Substitutions in a nanobody directed against a bacterial DUF1284 domain-containing protein

The target was a bacterial DUF1284 domain-containing protein with the sequence: MTIKLRAHHLLCMLTFVGEGYTPAFVSNFEEVIWSIKRGEALVKIVQGPDDLCSPLFKEAVCHCHDPSVLLRDERAAADLGVLLELAIGPGESLLLTEDVLQTLRRSFADGTIRSACLDCQWKPLCDTVAERSFHGTRLLQ

The starting nanobody (VHH), numbered sequentially along its chain, was: QLQLVESGGGLVQAGGSMRLSCAASRNIKGYYMGWHRQAPGKQRELVAKILSGFTNYADSVKGRFTISRDNTKNTVYLQMNSLKVEDTAVYYCAATSLRSLQKYWGQGTQVTVSS

Folding the sequences together gives this model.
């Protein structure tokens, strides 16, 4: 199966513990996580609205094209591209195997792929999750 | 199609060292690379794996074996030190794509550790 994600949402998945903008957003996020956990998920990197953003579109507030969100995407894509030695950006695909997810978690925990997190309102939560070895994240449950 | 060719195996005395090489037919960037082994009568088991400098080892080889790679030569190495008779096996190189379900195996190289 193929899941469409913008680049910085790849990082958000690693630390997702059921906290988010709205109940609809959280419920949708959990559904996407379940799709990934059922098997090796193929993710297509997109610019703008992705499979996580859909509930926010209906709530008349969509930040998908805000300059700050686009910058987070660029930073995430650059960090992941260096880490994986692979082009990561809109139009590219990545297979989220357990081996890949482990590599992402280890790199997230050591801070090397967190340029997108610098101005994120969720950074303190994500810091705590990484310090606790991603305990309680939906991806690990 | 990615082709993998192992070399460097052979006979070695217990306590000795050996380095295995795995040459790839094209760029190994974008692949999770690894070594597996299969002893007579046993199932194939993971020995070591590497992605972008992140390594993982089977408990039985930690501290003795080191996986590394050279992207300019499209080659992955397994340095095996302090070899034991129980390390005797056919060693296989494996590559798993980061973009698909494709997995590639080499033909294997025999390592025999004598006491």
């Amino acid at each position: 199966m193929t899941i469409k994600l913008r680049a910085h949402h790849l990082l958000c998945m690693l630390t997702f513990v059921g906290e988010g903008y709205t109940p609809a957003f959280v419920s949708n996020f959990e559904e996407v996580i379940w799709s990934i956990k059922r098997g090796e998920a193929l993710v297509k990197i997109v610019q703008g609205p992705d499979d996580l953003c859909s509930p926010l579109f209906k709530e008349a507030v969509c930040h998908c094209h805000d300059p700050s969100v686009l910058l987070r995407d660029e930073r995430a894509a650059a960090d992941l591209g260096v880490l994986l030695e692979l082009a990561i950006g809109p139009g590219e695909s990545l297979l989220l195997t357990e081996d890949v997810l482990q590599t992402l978690r280890r790199s997230f925990a050591d801070g090397t792929i967190r340029s997108a997190c610098l101005d994120c309102q969720w950074k303190p939560l994500c810091d705590t999750v990484a310090e606790r070895s991603f305990h309680g994240t939906r991806l690990l449950q | 199609q990615l082709q993998l060719v192992e070399s460097g195996g052979g006979l070695v005395q217990a306590g000795g060292s050996m380095r295995l090489s795995c040459a790839a037919s094209r760029n190994i960037k974008g692949y999770y690379m690894g070594w597996h082994r299969q002893a007579p009568g046993k199932q194939r088991e993971l020995v070591a794996k590497i992605l972008s400098g992140f390594t993982n080892y089977a408990d039985s080889v930690k501290g003795r074996f080191t996986i590394s790679r050279d992207n300019t030569k499209n080659t992955v190495y397994l340095q095996m030190n302090s070899l034991k008779v129980e390390d005797t096996a056919v060693y296989y190189c494996a590559a798993t794509s980061l973009r698909s379900l494709q997995k590639y195996w080499g033909q294997g190289t025999q390592v025999t550790v004598s006491s």

All complexes described here were modelled, and the binding outcomes drawn from them are predictions, not measurements.

The substitution G30->K in CDR1 was disfavored by the calculation, and the starting design remained the reference. The glycine had lain just within reach of target L84, E85 and L86. The lysine variant could not be placed reliably, so its contacts were unknown, but the site may have lacked room for a long side chain despite the nearby acid.

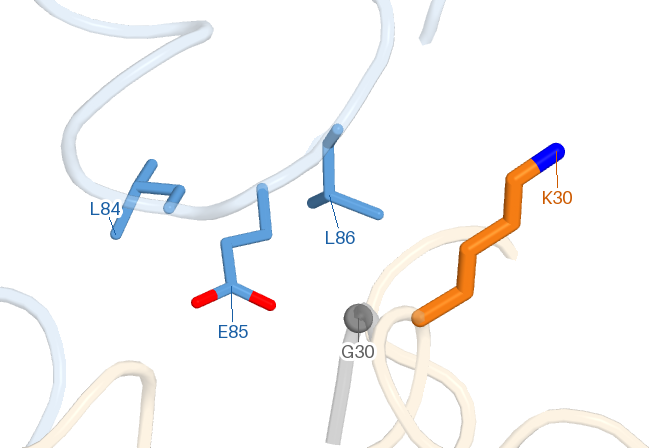
G30->K beside target L84, E85 and L86, with the old side chain in gray, the new one in orange and target residues in blue. Each close-up shows one of several predicted models, with close polar atoms joined by dashes; the discussion ignores those that don't recur across predictions.

With G53->R in CDR2, predicted binding was stronger, and this variant became the reference. The glycine had made no consistent contact, whereas the arginine formed a salt bridge with target D110 on a helix and a hydrogen bond to target T112 in the following loop. The gain probably came from reaching polar groups that had gone unused.

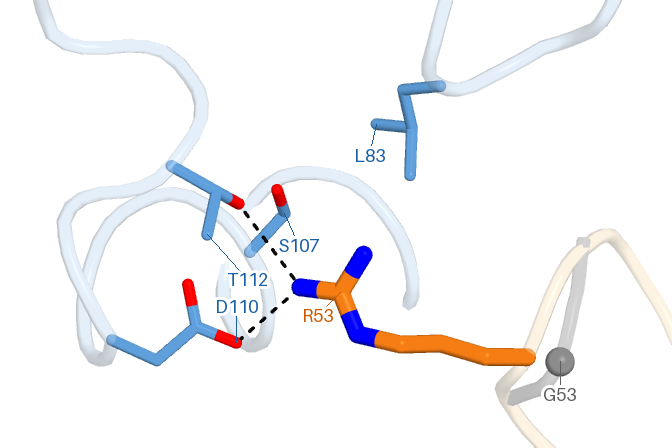
G53->R with target L83, S107, D110 and T112.

The double substitution R53->Y + R99->I, in CDR2 and CDR3, was predicted to bind far worse and was discarded. In the reference, binder R99 had formed a salt bridge with target E92, donated hydrogen bonds to the backbone of A87 and S93, and rested against L86. Isoleucine could supply none of those polar interactions, and tyrosine lacked the charge to pair with target D110. No dependable binding geometry emerged, and the cost of each substitution could not be separated.

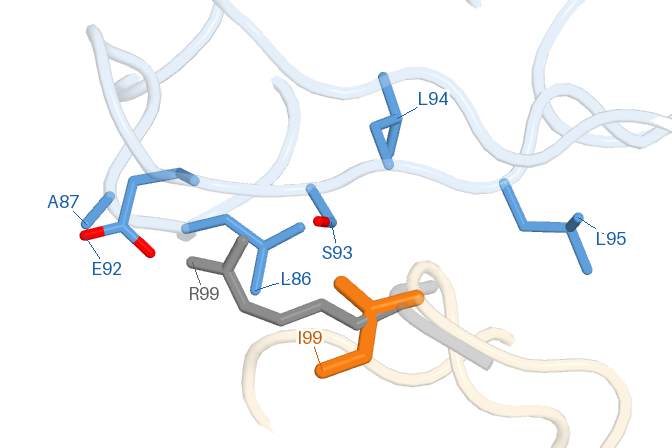
R99->I with target L86, A87 and E92 to L95.

On its own, R99->E made predicted binding much weaker, and the reference kept its arginine. The variant again had no reliable placement. Glutamate would have brought a negative charge toward target E92 and could not donate hydrogen bonds to the target backbone, which suggested that binder R99 was an important anchor.

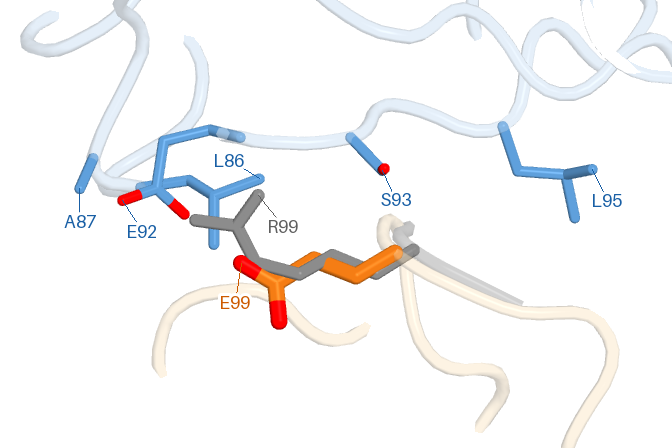
R99->E with target L86, A87, E92, S93 and L95.

Y32->R in CDR1 was favored by the calculation and joined R53 in the reference. The tyrosine had lain against target D99 and hydrogen-bonded to T103 on the same helix, while the arginine formed a salt bridge with D99. Binder L51 also gained contact with target D99 and V100, although framework R69 lost its salt bridge to target E85. The new charge pair, the closer fit of binder L51, or both could have accounted for the improvement.

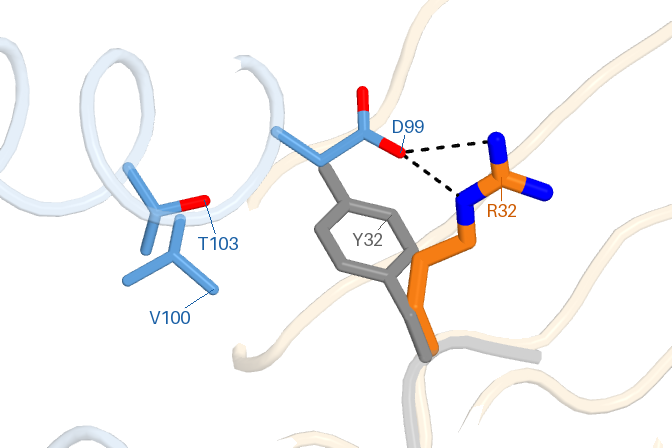
Y32->R with target D99, V100 and T103.

After R32->H at the same position, the modelled interface deteriorated, so arginine was retained. Histidine still touched target D99 but formed no salt bridge, and binder L51 lost its contact with that aspartate. The shorter, mostly neutral ring apparently suited this site less well than arginine.

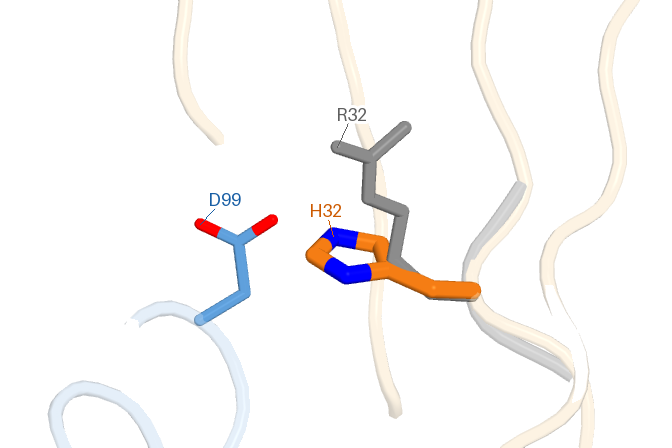
R32->H beside target D99.

The variant L51->F + L101->F, which enlarged one leucine in CDR2 and another in CDR3, was predicted to bind worse and was not kept. Binder F51 met the same target residues as the leucine had (D99, V100 and T103), while F101 reached target E40 and L42 in addition to L95. Neighbouring contacts shifted: the binder regained the salt bridge from R69 to target E85 but lost, among others, the hydrogen bond from R53 to target S107. The rings may have disturbed the overall fit, though neither could be singled out.

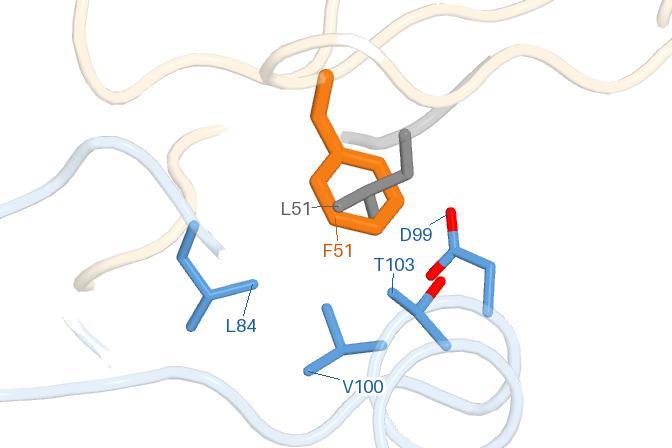
L51->F with target L84, D99, V100 and T103.

R32->S + L98->I, in CDR1 and CDR3, left predicted binding about the same, and the reference stood. Serine replaced the salt bridge to target D99 with a hydrogen bond. Isoleucine preserved the leucine's contacts with target L84 and L86 and its main-chain hydrogen bond to L95, and also reached L94 and V100. Binder R53 lost its hydrogen bond to target S107. The two substitutions may have offset each other, or both may have been nearly neutral.

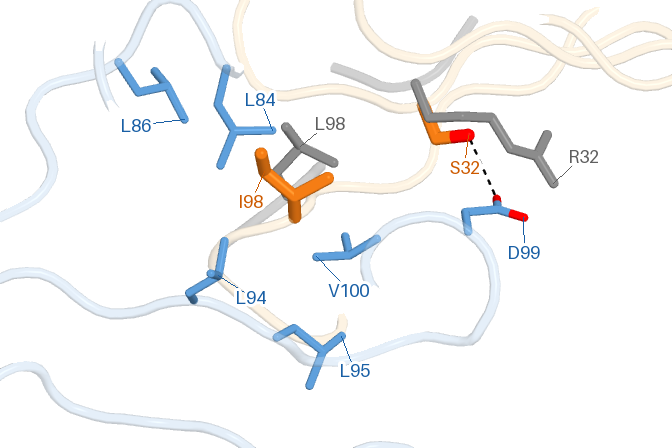
R32->S + L98->I with target L84, L86, L94, L95, D99 and V100.

The combination G30->F + F54->S, in CDR1 and CDR2, was strongly disfavored and was dropped. Binder F54 had lain along a target helix, against T103, R106 and S107, and serine was too small to cover that surface. Phenylalanine at binder position 30 may have crowded the target around E85, as suspected for lysine. The complex could not be modelled with confidence, so both explanations remained tentative.

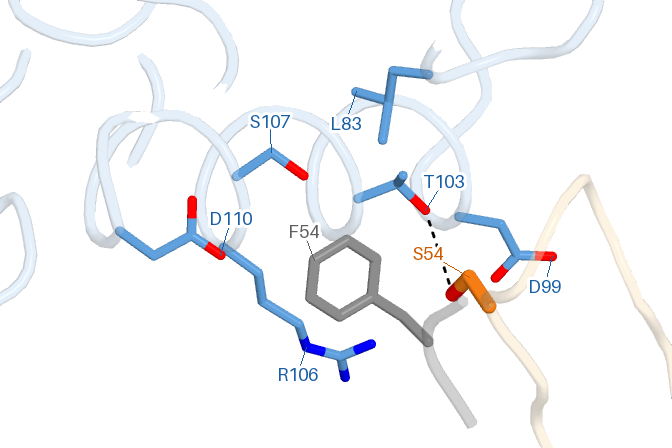
F54->S with target L83, D99, T103, R106, S107 and D110.

With R32->L + N56->D, in CDR1 and CDR2, the modelled interface improved, and both substitutions entered the reference. Aspartate converted the asparagine's hydrogen bond with target R106 into a salt bridge. Leucine rested against target D99 without the arginine's charge pairing, and the contacts from binder L51 to target D99 and from binder R53 to target S107 disappeared. The new salt bridge plausibly outweighed these losses, particularly as binder K49 still paired with target D99, but neither substitution was tested alone.

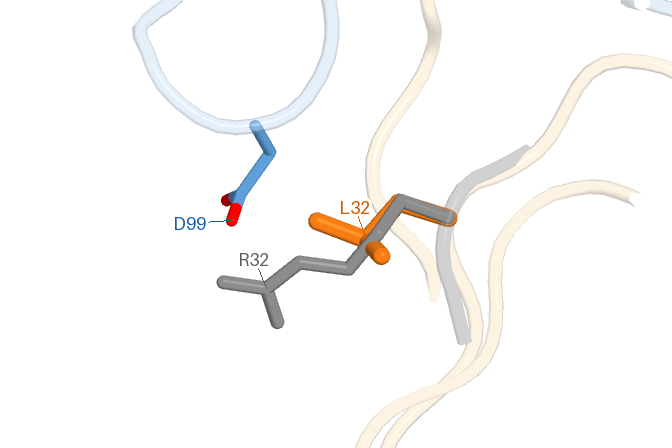
R32->L beside target D99.

For D56->Y + L101->H, in CDR2 and CDR3, predicted binding was weaker, leaving the reference unchanged. Tyrosine gave up the salt bridge with target R106, instead lying against Q102 and R106 and hydrogen-bonding to T103. Histidine kept the leucine's contact with target L95 and made a hydrogen bond to E40. These new interactions may not have made up for the lost charge pair, although a cost from the histidine could not be excluded.

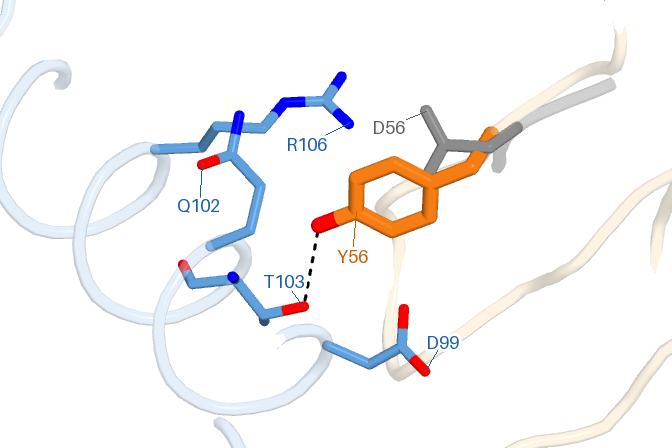
D56->Y with target D99, Q102, T103 and R106.

L32->H + F54->E, in CDR1 and CDR2, was predicted to bind much worse and was set aside. Histidine touched target D99 as leucine had, but glutamate retained only T103 of the phenylalanine's target partners, losing R106 and S107. Binder R53 also lost its salt bridge to target D110, and binder L51 and S52 lost packing against target V100 and L83, respectively. Exchanging a broad ring for an acid near target D110 was a likely cause, though histidine at position 32 had also been disfavored earlier.

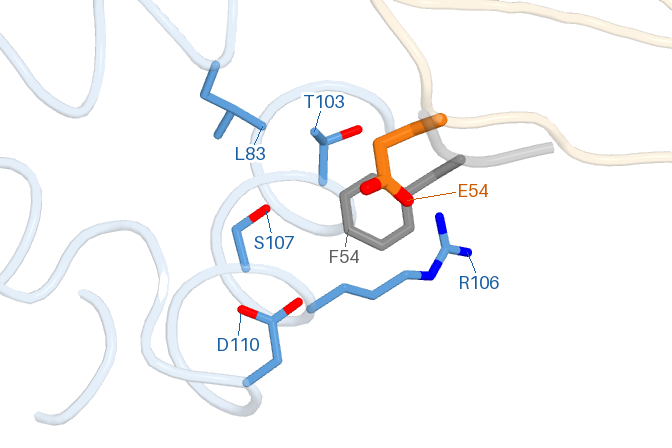
F54->E with target L83, T103, R106, S107 and D110.

K29->R in CDR1 made no appreciable difference to the calculation, and lysine was retained. Both side chains lay against E85 in a target loop without forming a salt bridge, consistent with the two long, basic residues being interchangeable there.

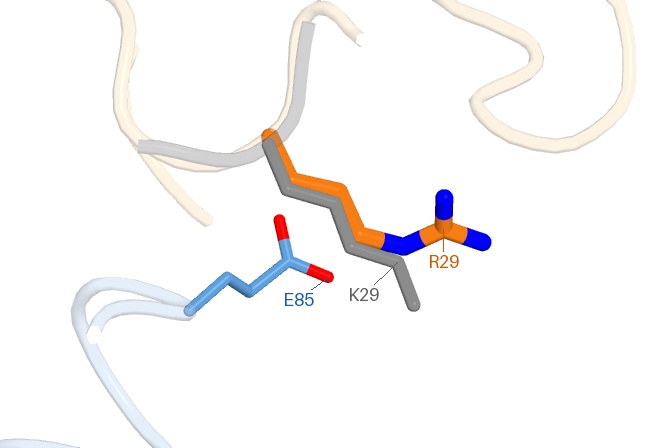
K29->R beside target E85.

With the adjacent CDR3 substitutions L98->K + R99->N, the modelled interface deteriorated sharply, and neither was kept. No trustworthy arrangement of the complex was found. Lysine would have placed a charge where leucine had met the nonpolar target residues L84 and L86, while the short, neutral asparagine could not reproduce the salt bridge to target E92. The result agreed with the earlier replacements of binder R99 and therefore did not establish a separate cost at position 98.

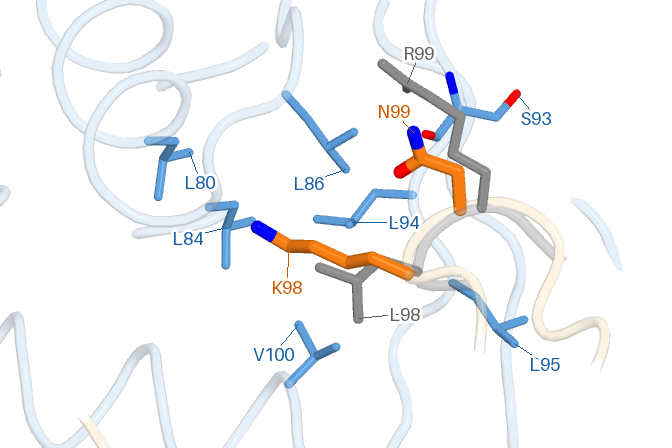
L98->K + R99->N laid onto the pose of the earlier design, with target L80, L84, L86, S93 to L95 and V100.

The CDR3 variant S100->I was predicted to bind about as well as the reference and was not adopted. Serine and isoleucine each only grazed target L95, so the added nonpolar bulk apparently found little to cover. Binder L101 lost its contact with target E40 at no evident cost.

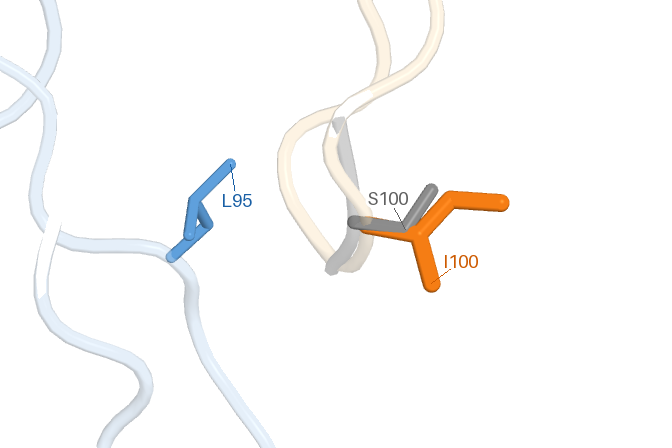
S100->I beside target L95.

One residue further along, L101->P was neither favored nor disfavored, and leucine stayed in the reference. Proline maintained the contact with L95 on a target strand but did not reach target E40. As in the preceding variant, contact with that loop glutamate seemed dispensable.

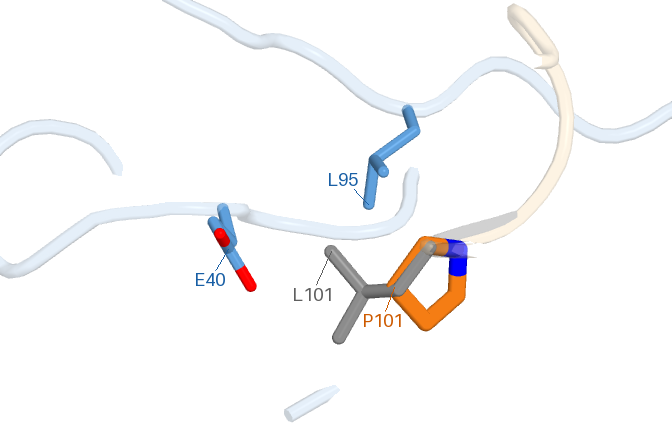
L101->P with target E40 and L95.

L51->F + S100->F, in CDR2 and CDR3, gave weaker predicted binding and was not carried forward. Binder F51 kept target T103 but exchanged V100 for L84, while F100, like the serine, hardly reached target L95. Framework N71 lost its hydrogen bond to target E85, although binder R69 gained a salt bridge there and R53 a hydrogen bond to target S107. Both variants containing F51 had now been disfavored, suggesting that leucine fitted better, but each had carried a second substitution.

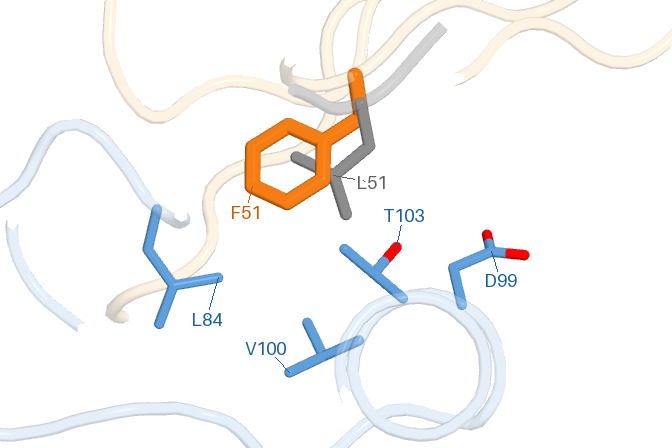
L51->F among target L84, D99, V100 and T103.

The pair K29->R + F54->R, in CDR1 and CDR2, was heavily disfavored by the calculation and was rejected. Binder R29 still lay against target E85 and had been neutral alone, which pointed to position 54. R54 retained the ring's contacts with target T103, R106 and S107 and added a hydrogen bond to S107 and a salt bridge with D110. However, binder R53 lost its bonds to target D110 and T112, and binder S52 no longer packed against target L83. The adjacent arginines may have competed for one aspartate, and arginine probably covered the helix less well than the aromatic ring.

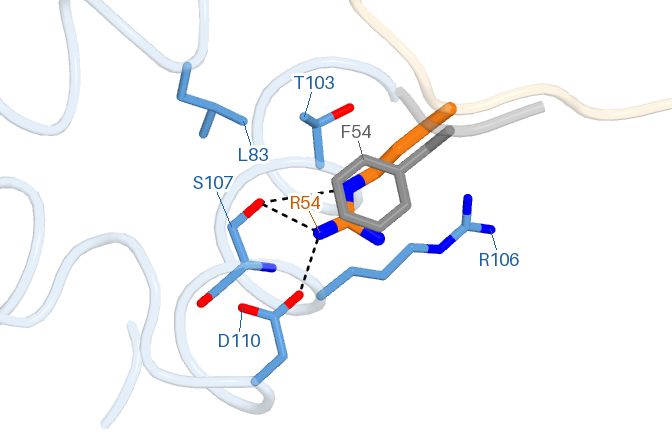
F54->R with target L83, T103, R106, S107 and D110.

The best design overall carried Y32->L + G53->R + N56->D relative to the starting nanobody. It was predicted to bind far better than the start, and its interface was modelled with moderate confidence.

Its sequence was: QLQLVESGGGLVQAGGSMRLSCAASRNIKGYLMGWHRQAPGKQRELVAKILSRFTDYADSVKGRFTISRDNTKNTVYLQMNSLKVEDTAVYYCAATSLRSLQKYWGQGTQVTVSS

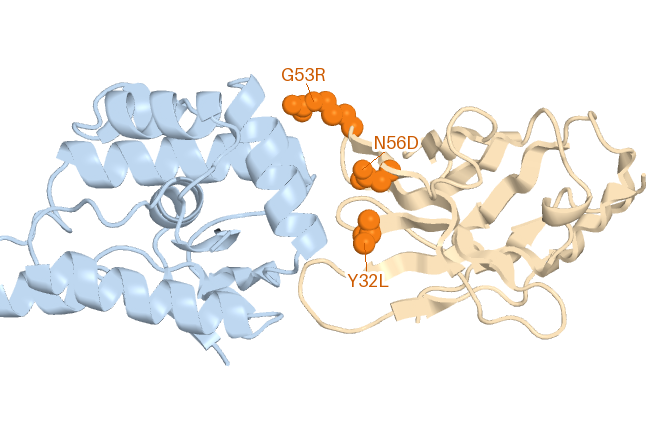
The final complex, with the target in pale blue, the binder in pale orange and the side chains that differ from the start as orange spheres.

Taken together, the predictions favored a binder that matched the charges along the target helix from D99 to D110 and covered the surface between them. In CDR2, this meant lysine at 49 for target D99, aspartate at 56 for target R106 and arginine at 53 for target D110 and T112. These surrounded a phenylalanine at 54, lying on target T103, R106 and S107, and a leucine at 51, on target V100 and T103. In CDR3, the preferred residues were an aliphatic side chain at 98, against target L84 and L86, and arginine at 99, engaging target E92 and the nearby backbone. Binder position 32 accommodated arginine or, alongside D56, leucine, while positions 29, 100 and 101 tolerated the single substitutions tried without gaining from them.

The predictions argued most strongly against replacing binder F54 or R99, since every variant that did so fared far worse. They also disfavored a large side chain at 30, histidine at 32 and, on the evidence of paired substitutions only, phenylalanine at 51 or loss of the acid at 56. Additional contacts did not reliably strengthen predicted binding, particularly when they displaced an existing charge pair.